# Binder trials against the Bacteroidota heavy-metal-associated domain-containing protein

Target, heavy-metal-associated domain-containing protein from Bacteroidota: MNYKLLLTGMLALFFATSPAGAQKVKSDTICFKSNMHCAACEKTVFENLRFEKGVKDLKVDHVSNTIRVVYAPGKNSSESLAGAVEKLGYEATEISADEYGTLVKAGEKKPATSAGQPH

Starting binder, the first baseline: SNESFYDYYKRESKKNPNYTMNDIFTLYLIELAERGGKAAKEALRRLLEYFRRHDFDEYEYYYYYKLILYILFLIYLN

Backbone model:
């Protein structure tokens, strides 16, 4: 069915090249250090936090134990986002962008030496 | 059965480090919808849930409105 493939491809290109990619909306970025112990913890934080008000981007990593949230200004706050993480049973301590980068980099050098790490 | 968004996101964000979570969610929904049938209806259900629970700006509303229409079109085509 060539027409279906063609229509799907053209519409996908329309979304990929159109307003989402050109948007210059202001956003705030907040980084946290956490105490997630495994991929299941990470999944829980990710699946709940992505629904928080104004969240536009989200990175959660249990290896480096970091959380990075990009959100619309005025729709959320560091305190509210940290509270959402703590409600799930995990710690959330705000850290600087520099410390976030350092922790992520250190986590990348930390091989999946734990036998239970997903690959 | 269909892959979870979390698992899809973890894999695809490594391939496309410049894509946001919402960009990858769009790709995920399109892949589900292109399978047709129950997968397309599941894609619509997940999109409507996100649309209901998330607070969008005007630009995001327009973007996801177009995505809803596209998935409805795919459901119609089967």
């Amino acid at each position: 069915m060539n027409y279906k493939l063609l229509l799907t491809g053209m519409l996908a290109l329309f979304f990929a090249t159109s307003p989402a990619g050109a948007q210059k909306v202001k956003s705030d970025t907040i980084c946290f250090k956490s105490n997630m112990h495994c991929a299941a913890c990470e999944k829980t934080v990710f699946e709940n936090l992505r629904f928080e008000k104004g969240v536009k981007d989200l990175k959660v990593d249990h290896v480096s134990n970091t959380i990075r949230v990009v959100y619309a200004p005025g729709k959320n706050s560091s305190e509210s986002l940290a509270g959402a993480v703590e409600k799930l049973g995990y710690e959330a301590t705000e850290i600087s962008a520099d410390e976030y980068g350092t922790l992520v980099k250190a986590g990348e050098k930390k091989p999946a030496t734990s036998a239970g790490q997903p690959h | 059965s269909n892959e979870s968004f979390y698992d899809y996101y973890k894999r695809e964000s490594k391939k496309n480090p410049n894509y946001t979570m919402n960009d990858i969610f769009t790709l995920y929904l399109i892949e589900l919808a292109e399978r047709g049938g129950k997968a397309a209806k599941e894609a619509l259900r997940r999109l409507l849930e996100y649309f209901r629970r998330h607070d969008f700006d005007e630009y995001e509303y327009y973007y996801y409105y177009k995505l809803i229409l596209y998935i409805l079109f795919l459901i119609y085509l089967n």

Every structure and every outcome on this page is computed; no binding has been measured.

## Trial 1: Phe5Trp + Glu49Leu + Tyr59Asn

With Phe5Trp + Glu49Leu + Tyr59Asn, the predicted affinity of the binder for the target falls. The baseline stays as it was. Phe5, on the binder's first helix, packs on the target's Phe46 and Arg50, and Trp5 packs on the same pair. Leu49, on helix 3, gains packing on the target's Phe51, which Glu49 only grazes. At the start of helix 4, Asn59 stays against the target's Gln23 and adds a hydrogen bond to it. The visible loss is elsewhere: the binder's Lys10 no longer hydrogen-bonds to the backbone of the target's Val60. The contacts at the mutated positions don't explain the drop, and no single mutation can be blamed.

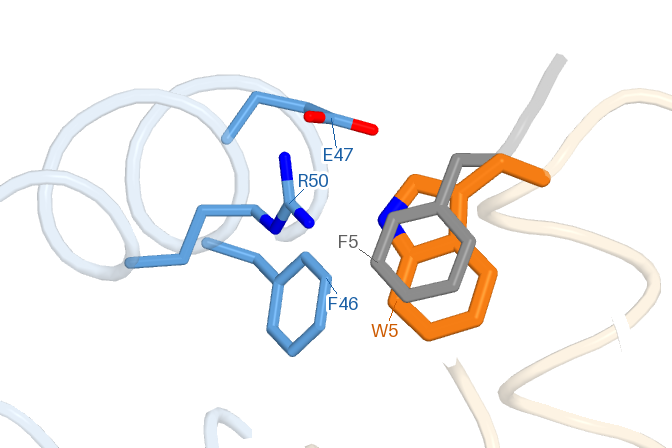
Close-up of Phe5Trp with the target's Phe46, Glu47 and Arg50; the old side chain is gray, the new one orange and the target's residues blue. Each close-up shows one of several predicted models, with close polar atoms joined by dashes; the text goes by what most predictions agree on, which may be fewer bonds.

## Trial 2: Tyr6Phe + Lys10Asn + Leu74Pro

Tyr6Phe + Lys10Asn + Leu74Pro is predicted to be unfavorable for binding, and the baseline is kept. Tyr6, on helix 1, hydrogen-bonds to the target's Glu42 through its side chain and to Glu47 through its backbone, while packing on Glu42, Lys43, Phe46 and Glu47. Phe6 keeps most of the packing but neither hydrogen bond. Lys10, one turn along, loses its salt bridge with Glu42 and its hydrogen bond to the Val60 backbone. Pro74 sits in helix 4, where there is only slight contact before or after. The modelled pose also shifts. A likely contributor is charge: Asn10 is neutral and cannot pair with Glu42 as Lys10 does.

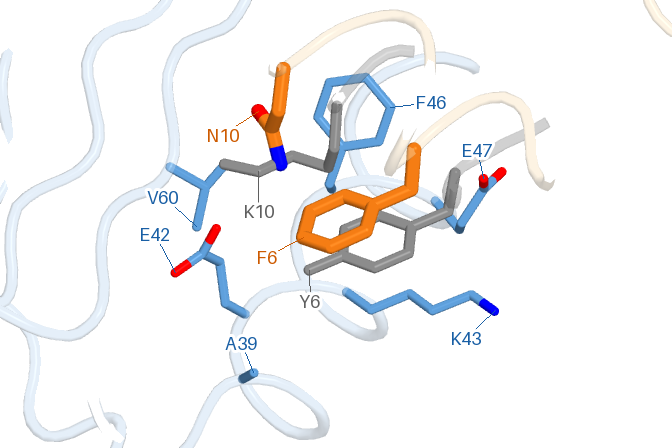
Close-up of Tyr6Phe and Lys10Asn with the target's Ala39, Glu42, Lys43, Phe46, Glu47 and Val60.

## Trial 3: Tyr6Arg + Tyr50Arg + Leu67Met

The Tyr6Arg + Tyr50Arg + Leu67Met variant, set against the baseline, is predicted to be a far weaker binder of the target. It is not carried forward. Arg6 trades the tyrosine's hydrogen bonds for a salt bridge with the target's Glu42 and still packs on Phe46, but leaves Lys43 and Glu47. Arg50, on helix 3, stays on the target's Phe51 and gains a hydrogen bond to the Val55 backbone. Met67, on helix 4, only grazes Phe15, where Leu67 packs. Nearby, the binder's Arg53 leaves Phe51 and His54 loses its hydrogen bond to Val55. One possible reason is that a positive charge at position 6 sits poorly near the target's Lys43.

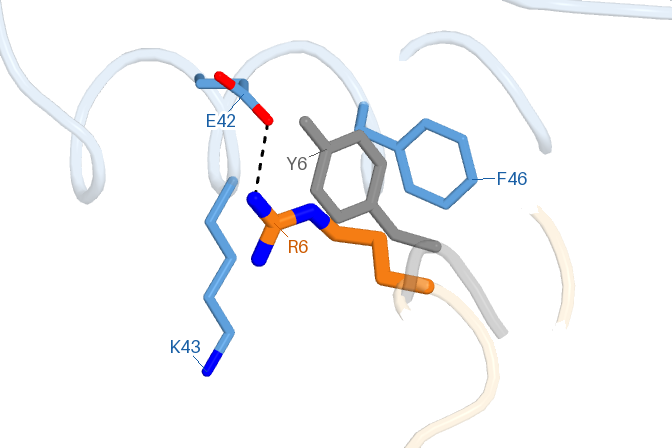
Close-up of Tyr6Arg with the target's Glu42, Lys43 and Phe46, the old binder laid onto the new pose.

## Trial 4: Tyr9Phe + His54Lys + Asp55Gly

The Tyr9Phe + His54Lys + Asp55Gly mutant is expected to bind the target more avidly than the baseline. All three mutations are carried forward, and this design becomes the new baseline. Phe9, on helix 1, still packs on the target's Phe46 but gives up the tyrosine's hydrogen bonds to Lys59 and the Leu58 backbone. Lys54, at the end of helix 3, packs on Phe51, Glu52 and Val55 and hydrogen-bonds to the backbones of Arg50 and Val55. Gly55, in the loop that follows, drops the aspartate's salt bridge with the target's Lys75, which the binder's Glu58 now makes instead. The long, flexible lysine probably helps by reaching more of the target's loop than histidine does, though the mutations are not tested separately.

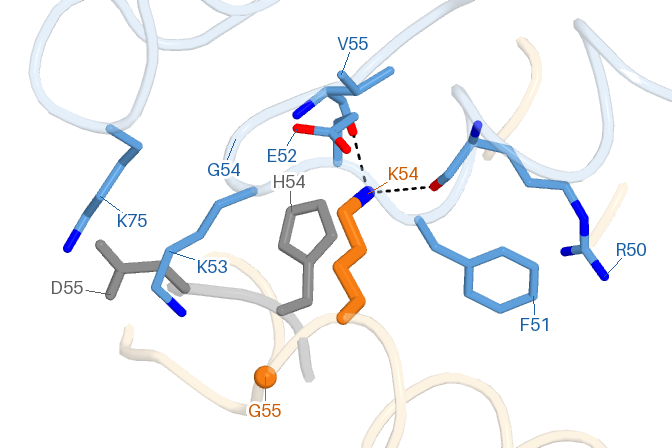
Close-up of His54Lys and Asp55Gly with the target's Arg50, Phe51, Glu52, Lys53, Gly54, Val55 and Lys75.

## Trial 5: Phe5Asp + Asn22Asp + Tyr76His

With Phe5Asp + Asn22Asp + Tyr76His, the predicted affinity of the binder for the target falls steeply. The baseline holds. Asp5 forms a salt bridge with the target's Arg50 but loses the phenylalanine's packing on Phe46. Asp22, on helix 2, loses the asparagine's hydrogen bond to the Lys56 backbone and only skims Val55 and Lys56. Position 76, late in helix 4, has no steady contact with the target either way. The likeliest cost is at position 5, where a small charged group replaces an aromatic ring against Phe46.

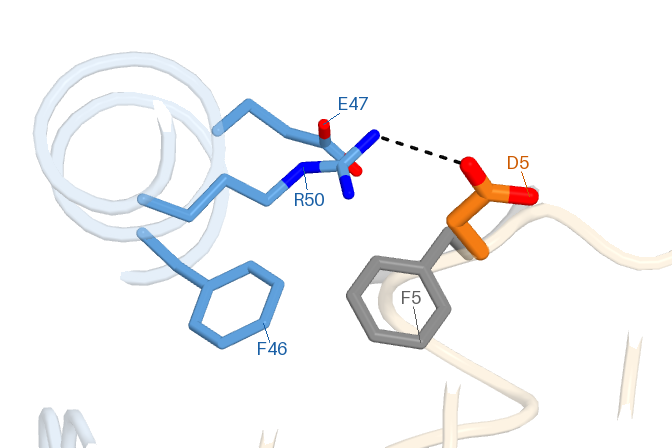
Close-up of Phe5Asp with the target's Phe46, Glu47 and Arg50.

## Trial 6: Tyr6Gly + Lys66Asn + Leu67Val

Tyr6Gly + Lys66Asn + Leu67Val is predicted to be unfavorable for binding, so the baseline stays. Gly6 has no side chain to pack on the target's Glu42, Lys43 and Phe46 or to hydrogen-bond to Glu42; only a backbone hydrogen bond to Glu47 appears. Lys66, on helix 4, packs on the target's Phe14 and Phe15 and hydrogen-bonds to Thr17 and to the backbones of Phe14 and Thr17. Asn66 keeps only packing on Phe14. Position 67 touches Phe15 lightly in both versions. The pose shifts, and helix 2 loses contacts around the target's Lys56 and Leu58. Losing side-chain bulk at position 6 and reach at position 66 may both contribute.

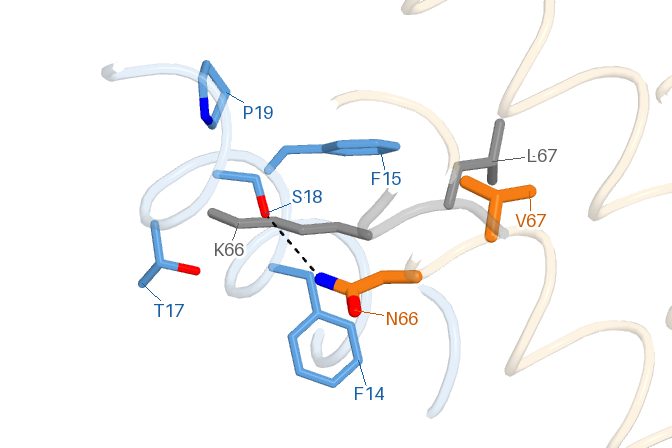
Close-up of Lys66Asn and Leu67Val with the target's Phe14, Phe15, Thr17, Ser18 and Pro19.

## Trial 7: Ile30Leu + Tyr50Trp + Tyr70Arg

The Ile30Leu + Tyr50Trp + Tyr70Arg variant, set against the baseline, is predicted to be a weaker binder of the target. The baseline is unchanged. Position 30, on helix 2, makes no steady contact before or after. Tyr50 packs on the target's Phe51, whereas Trp50 has only loose contact with Phe51 and Arg50. On helix 4, Tyr70 lightly touches Leu11 and Arg70 lightly touches Phe15. The binder's Glu58 also loses its salt bridge with Lys75. The weaker packing on Phe51 is a plausible part of the cause: tryptophan is aromatic too, but its larger ring system does not settle there in the model.

## Trial 8: Phe9Tyr + Lys54Thr + Gly55Asp

The Phe9Tyr + Lys54Thr + Gly55Asp mutant is expected to bind the target less avidly than the baseline, which therefore stands. Tyr9 recovers a hydrogen bond to the Leu58 backbone, and Asp55 recovers a salt bridge with the target's Lys75. Thr54, however, barely reaches Phe51 and loses the lysine's hydrogen bonds to the backbones of Arg50 and Val55. The pose shifts as well, and Glu58 gives up its own salt bridge with Lys75. Threonine is probably too short to replace Lys54, and the regained polar contacts do not make up the difference.

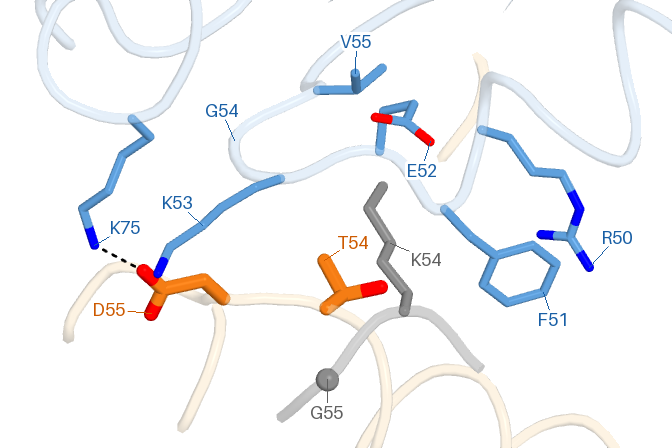
Close-up of Lys54Thr and Gly55Asp with the target's Arg50, Phe51, Glu52, Lys53, Gly54, Val55 and Lys75.

## Trial 9: Gly55Asn + Lys66Leu + Tyr76Phe

With Gly55Asn + Lys66Leu + Tyr76Phe, the predicted affinity of the binder for the target falls. Nothing is carried forward. Asn55 brushes the target's Lys53, Gly54 and Lys75 without a firm contact. Leu66 still packs on Phe15 but loses the lysine's packing on Phe14 and its hydrogen bonds around Phe14 and Thr17. Phe76, like Tyr76, makes no steady contact. The pose shifts, and Asn22 loses its hydrogen bond to the Lys56 backbone. Part of the cost may lie in leucine's nonpolar side chain, which cannot form the hydrogen bonds that Lys66 makes.

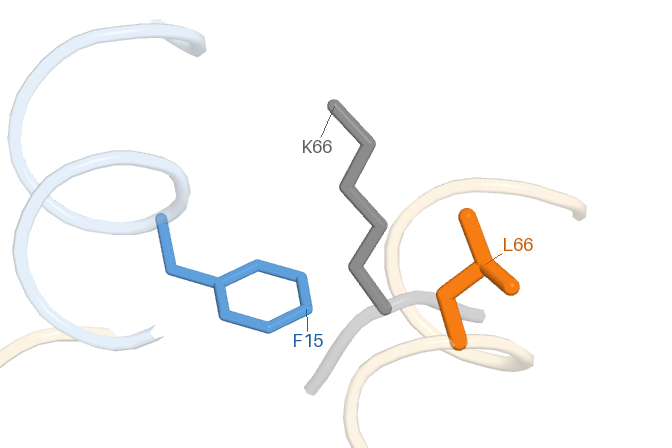
Close-up of Lys66Leu with the target's Phe15, the old binder laid onto the new pose.

## Trial 10: Arg53His + Tyr65Ile + Phe73Asp

Arg53His + Tyr65Ile + Phe73Asp is predicted to be strongly unfavorable for binding. The baseline remains. His53, on helix 3, packs on the target's Phe51 just as Arg53 does. Ile65, on helix 4, loses a faint touch on Phe14 and Pro19. The clearest change is further along that helix, where Phe73 packs on the target's Leu7, Thr8 and Leu11 and Asp73 keeps only Leu7. A charged aspartate is a poor match for this largely nonpolar patch, which probably accounts for some of the large drop.

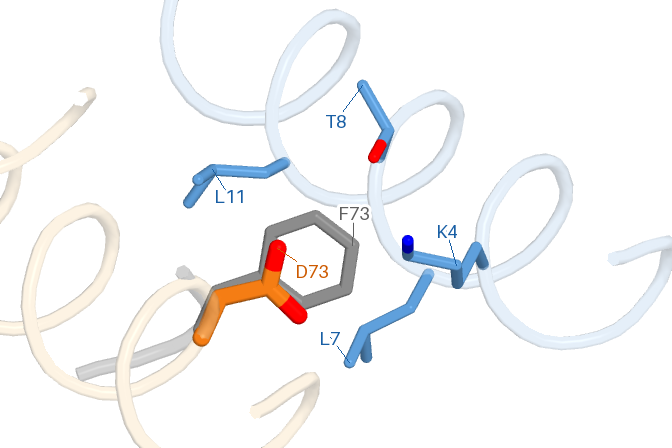
Close-up of Phe73Asp with the target's Lys4, Leu7, Thr8 and Leu11.

## Trial 11: Lys54Phe + Phe73Leu + Leu77Ser

The Lys54Phe + Phe73Leu + Leu77Ser variant, set against the baseline, is predicted to be a weaker binder of the target, and the baseline is retained. Phe54 packs on the target's Lys53 but leaves Phe51, Glu52 and Val55 and loses both backbone hydrogen bonds. Leu73 has no steady contact where Phe73 packs on Leu7, Thr8 and Leu11. Ser77, near the end of helix 4, loses the leucine's packing on Lys4. The pose shifts too. Leucine and serine are both smaller than the residues they replace, which may leave this end of helix 4 poorly anchored.

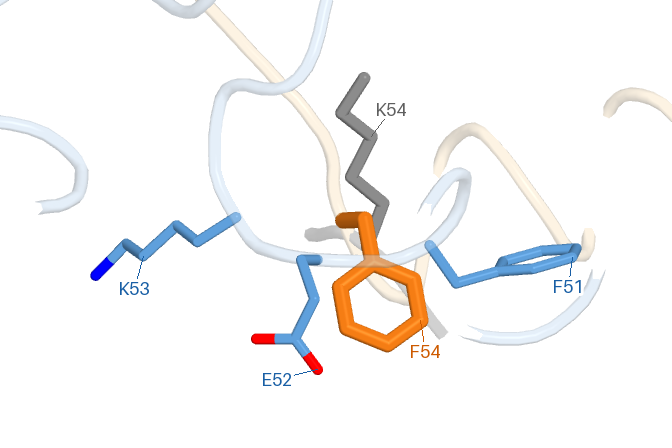
Close-up of Lys54Phe with the target's Phe51, Glu52 and Lys53, the old binder laid onto the new pose.

## Trial 12: Tyr6Gln + Tyr19Glu + Arg53Val

The Tyr6Gln + Tyr19Glu + Arg53Val mutant is expected to bind the target far less avidly than the baseline, which stays in place. Gln6 keeps the hydrogen bond to the target's Glu42 and the packing on Lys43 and Phe46, losing only the packing on Glu42. Glu19, in the loop after helix 1, gives up a slight touch on Lys59. Val53 still packs on Phe51. Glutamine has no aromatic ring to lay against Phe46, which may matter, but the contacts do not account for so large a drop.

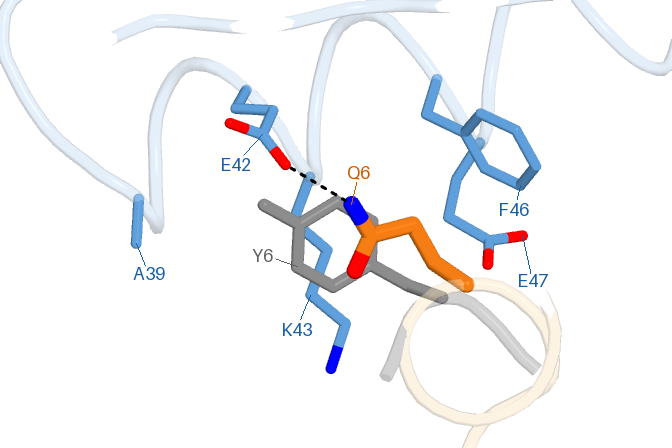
Close-up of Tyr6Gln with the target's Ala39, Glu42, Lys43, Phe46 and Glu47.

## Trial 13: Met21Asn + Arg53Met + Lys54Ile

With Met21Asn + Arg53Met + Lys54Ile, the predicted affinity of the binder for the target falls sharply. The baseline does not change. Met21, at the start of helix 2, packs on the target's Phe46, Arg50 and Leu58, and its backbone hydrogen-bonds to Asp57. Asn21 keeps that backbone bond and adds side-chain hydrogen bonds to Asp57 and the Leu58 backbone, but it leaves Phe46 and Arg50. Met53 holds its place on Phe51. Ile54 also packs there, without the lysine's hydrogen bonds or its contacts with Glu52 and Val55. A plausible reason is that polar Asn21 cannot replace methionine's nonpolar packing on Phe46.

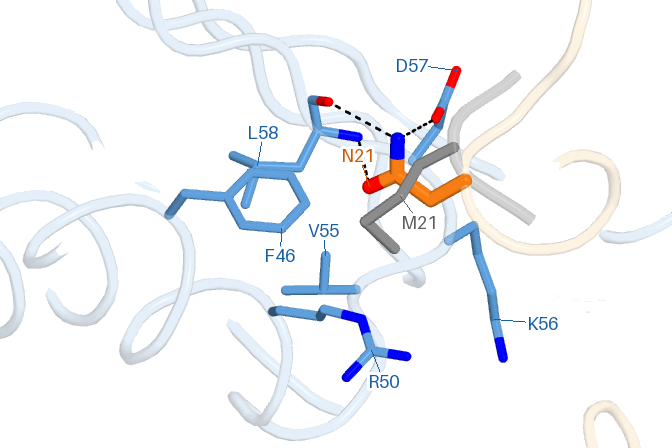
Close-up of Met21Asn with the target's Phe46, Arg50, Val55, Lys56, Asp57 and Leu58.

## Trial 14: Lys54Glu + Tyr65Arg + Leu67Tyr

Lys54Glu + Tyr65Arg + Leu67Tyr is predicted to be strongly unfavorable for binding, and the baseline is kept. Glu54 loses all of the lysine's packing and its hydrogen bonds to the Arg50 and Val55 backbones, leaving a hydrogen bond from its own backbone to the target's Lys75. Arg65 gains a hydrogen bond to Ser18. Tyr67 loses the slight touch that Leu67 has on Phe15. The pose shifts, and Glu58 releases Lys75. The lost contacts at position 54 fit the direction of the result, but the trial does not isolate them.

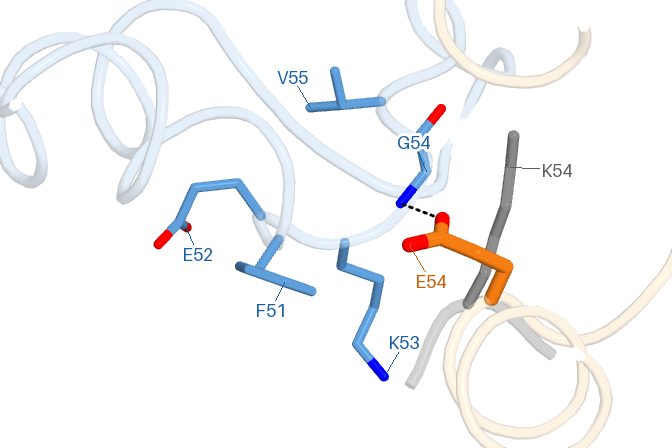
Close-up of Lys54Glu with the target's Phe51, Glu52, Lys53, Gly54 and Val55, the old binder laid onto the new pose.

## Trial 15: Phe9Tyr + Phe25Leu + Lys54Leu

The Phe9Tyr + Phe25Leu + Lys54Leu variant, set against the baseline, is predicted to be a much weaker binder of the target. It is set aside. Tyr9 packs on Phe46 and regains a hydrogen bond to the Leu58 backbone. Position 25, on helix 2, skims the target's Arg50 in both versions. Leu54 makes no steady contact at all, so everything Lys54 does around Phe51 and Val55 is gone. Leucine is shorter and cannot hydrogen-bond through its side chain, a likely part of the loss.

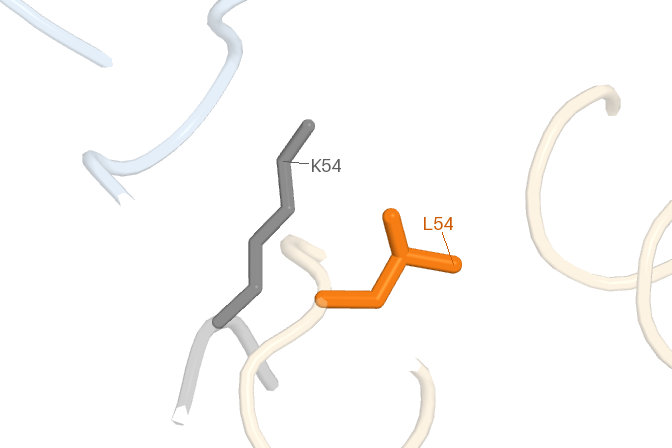
Close-up of Lys54Leu, the old binder laid onto the new pose, with no target residue close enough to be drawn.

## Trial 16: Tyr6Asn + Ile30Thr + Tyr50Leu

The Tyr6Asn + Ile30Thr + Tyr50Leu mutant is expected to bind the target less avidly than the baseline, so the baseline carries on. Asn6 still packs on the target's Lys43 and Phe46 but loses the hydrogen bond to Glu42 and the packing on it. Thr30, like Ile30, has no steady contact. Leu50 packs on Phe51 as Tyr50 does. Elsewhere, Asn22 and Glu58 lose their bonds to the Lys56 backbone and to Lys75. Asparagine is smaller than tyrosine and has no ring, which may weaken the hold on this helix.

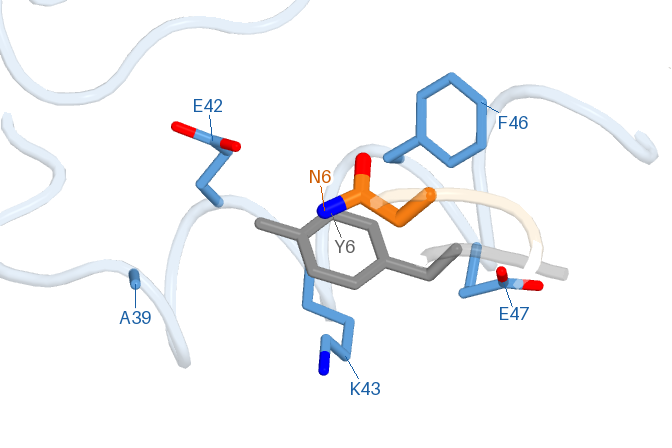
Close-up of Tyr6Asn with the target's Ala39, Glu42, Lys43, Phe46 and Glu47.

## Trial 17: Tyr6His + Tyr50Arg + Glu58Asp

With Tyr6His + Tyr50Arg + Glu58Asp, the predicted affinity of the binder for the target falls a long way. The baseline stands. His6 keeps every contact of Tyr6 and adds packing on, and a backbone hydrogen bond to, the target's Glu47. Arg50 stays on Phe51. Asp58, at the start of helix 4, only brushes Lys53, Gly54 and Lys75, losing the glutamate's salt bridge with Lys75. Aspartate's shorter side chain may explain that lost bridge, but the contacts do not explain the size of the drop.

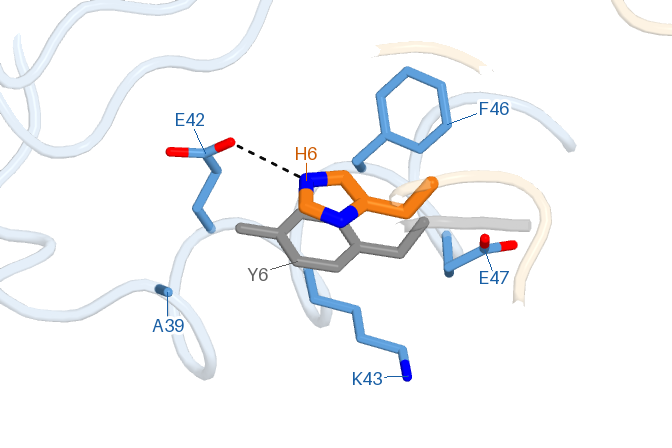
Close-up of Tyr6His with the target's Ala39, Glu42, Lys43, Phe46 and Glu47.

## Trial 18: Ser4Asp + Ser13Asp + Asn22Asp

Ser4Asp + Ser13Asp + Asn22Asp is predicted to be favorable for binding. The three mutations join those already carried, giving a new baseline. Ser4, just before helix 1, barely touches the target's Lys43; Asp4 forms a salt bridge with it. Ser13, at the far end of helix 1, has no steady contact, while Asp13 packs on Lys59 and forms a salt bridge with it. Asp22 gives up the asparagine's hydrogen bond to the Lys56 backbone. The gain probably owes something to the new pairs of opposite charge, though the separate contributions are unknown.

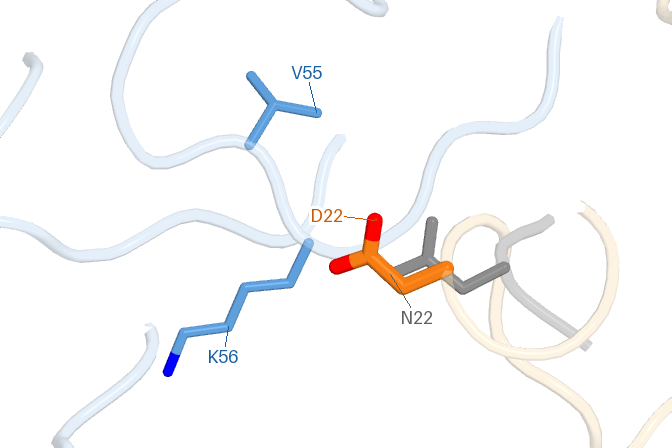
Close-up of Asn22Asp with the target's Val55 and Lys56.

## Trial 19: Tyr6Phe + Asp13Val + Tyr19Ile

The Tyr6Phe + Asp13Val + Tyr19Ile variant, set against the baseline, is predicted to be a weaker binder of the target. The baseline is kept. Phe6 packs on the target's Glu42, Lys43 and Phe46 as Tyr6 does, but loses the hydrogen bond to Glu42. Val13 only grazes Lys59, and Ile19 loses a faint touch on Asp57. Lys10 also drops its hydrogen bond to the Val60 backbone. Uncharged valine cannot form the salt bridge that Asp13 makes with Lys59, which probably contributes.

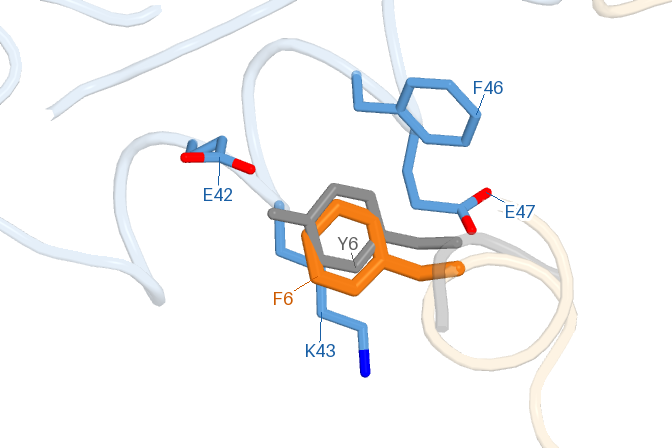
Close-up of Tyr6Phe with the target's Glu42, Lys43, Phe46 and Glu47, the old binder laid onto the new pose.

## The best design

The best design is the baseline set in trial 18. It carries Ser4Asp, Tyr9Phe, Ser13Asp, Asn22Asp, His54Lys and Asp55Gly, and is predicted to bind far better than the starting binder.

Final binder: SNEDFYDYFKREDKKNPNYTMDDIFTLYLIELAERGGKAAKEALRRLLEYFRRKGFDEYEYYYYYKLILYILFLIYLN

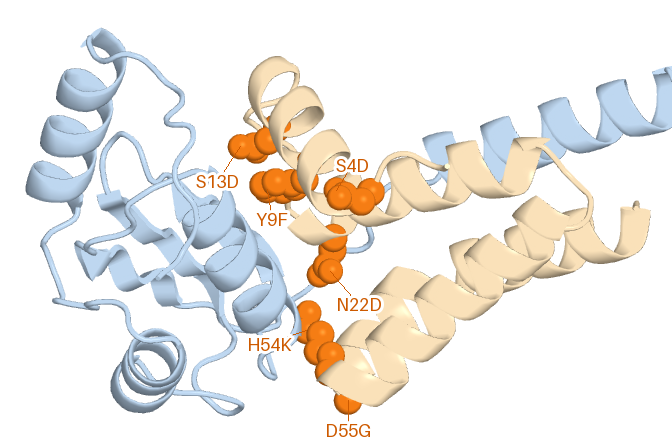
The whole final complex, with the target pale blue, the binder pale orange and the side chains that differ from the start shown as orange spheres.

## What this target wants from a binder

The predictions favor a first helix that sets aromatic rings against the target's Phe46 and places charges to match its neighbors. Phe5, Tyr6 and Phe9 supply the rings. Every replacement tried at Tyr6 comes with a predicted loss, even histidine, which keeps the contacts; other mutations are always present, so the evidence is consistent rather than clean. Lys10 pairs with Glu42, while acids at positions 4 and 13 pair with Lys43 and Lys59. Met21 adds nonpolar packing on Phe46 and Arg50.

Around the target's Phe51 and the loop after it, the predictions favor Tyr50, Arg53 and above all a long lysine at position 54. Threonine, phenylalanine, isoleucine, glutamate and leucine at 54 all appear in weaker designs. Replacements of Arg53 do too, although they keep their packing on Phe51, so the reason there is open. Gly55 appears in the better designs, and neither aspartate nor asparagine improves on it in combination.

Against the target's first helix, helix 4 is favored with a large nonpolar Phe73 facing Leu7, Thr8 and Leu11, supported by Tyr70 and Leu77, and with Lys66 near Phe15 and Ser18.

The things to avoid, on these predictions, are a charge in place of an aromatic ring at positions 5 or 73, short side chains where Lys54 or Lys66 must reach, and loss of the acids facing the target's lysines. A new hydrogen bond or salt bridge is no guarantee: several weaker designs gain one while losing packing elsewhere.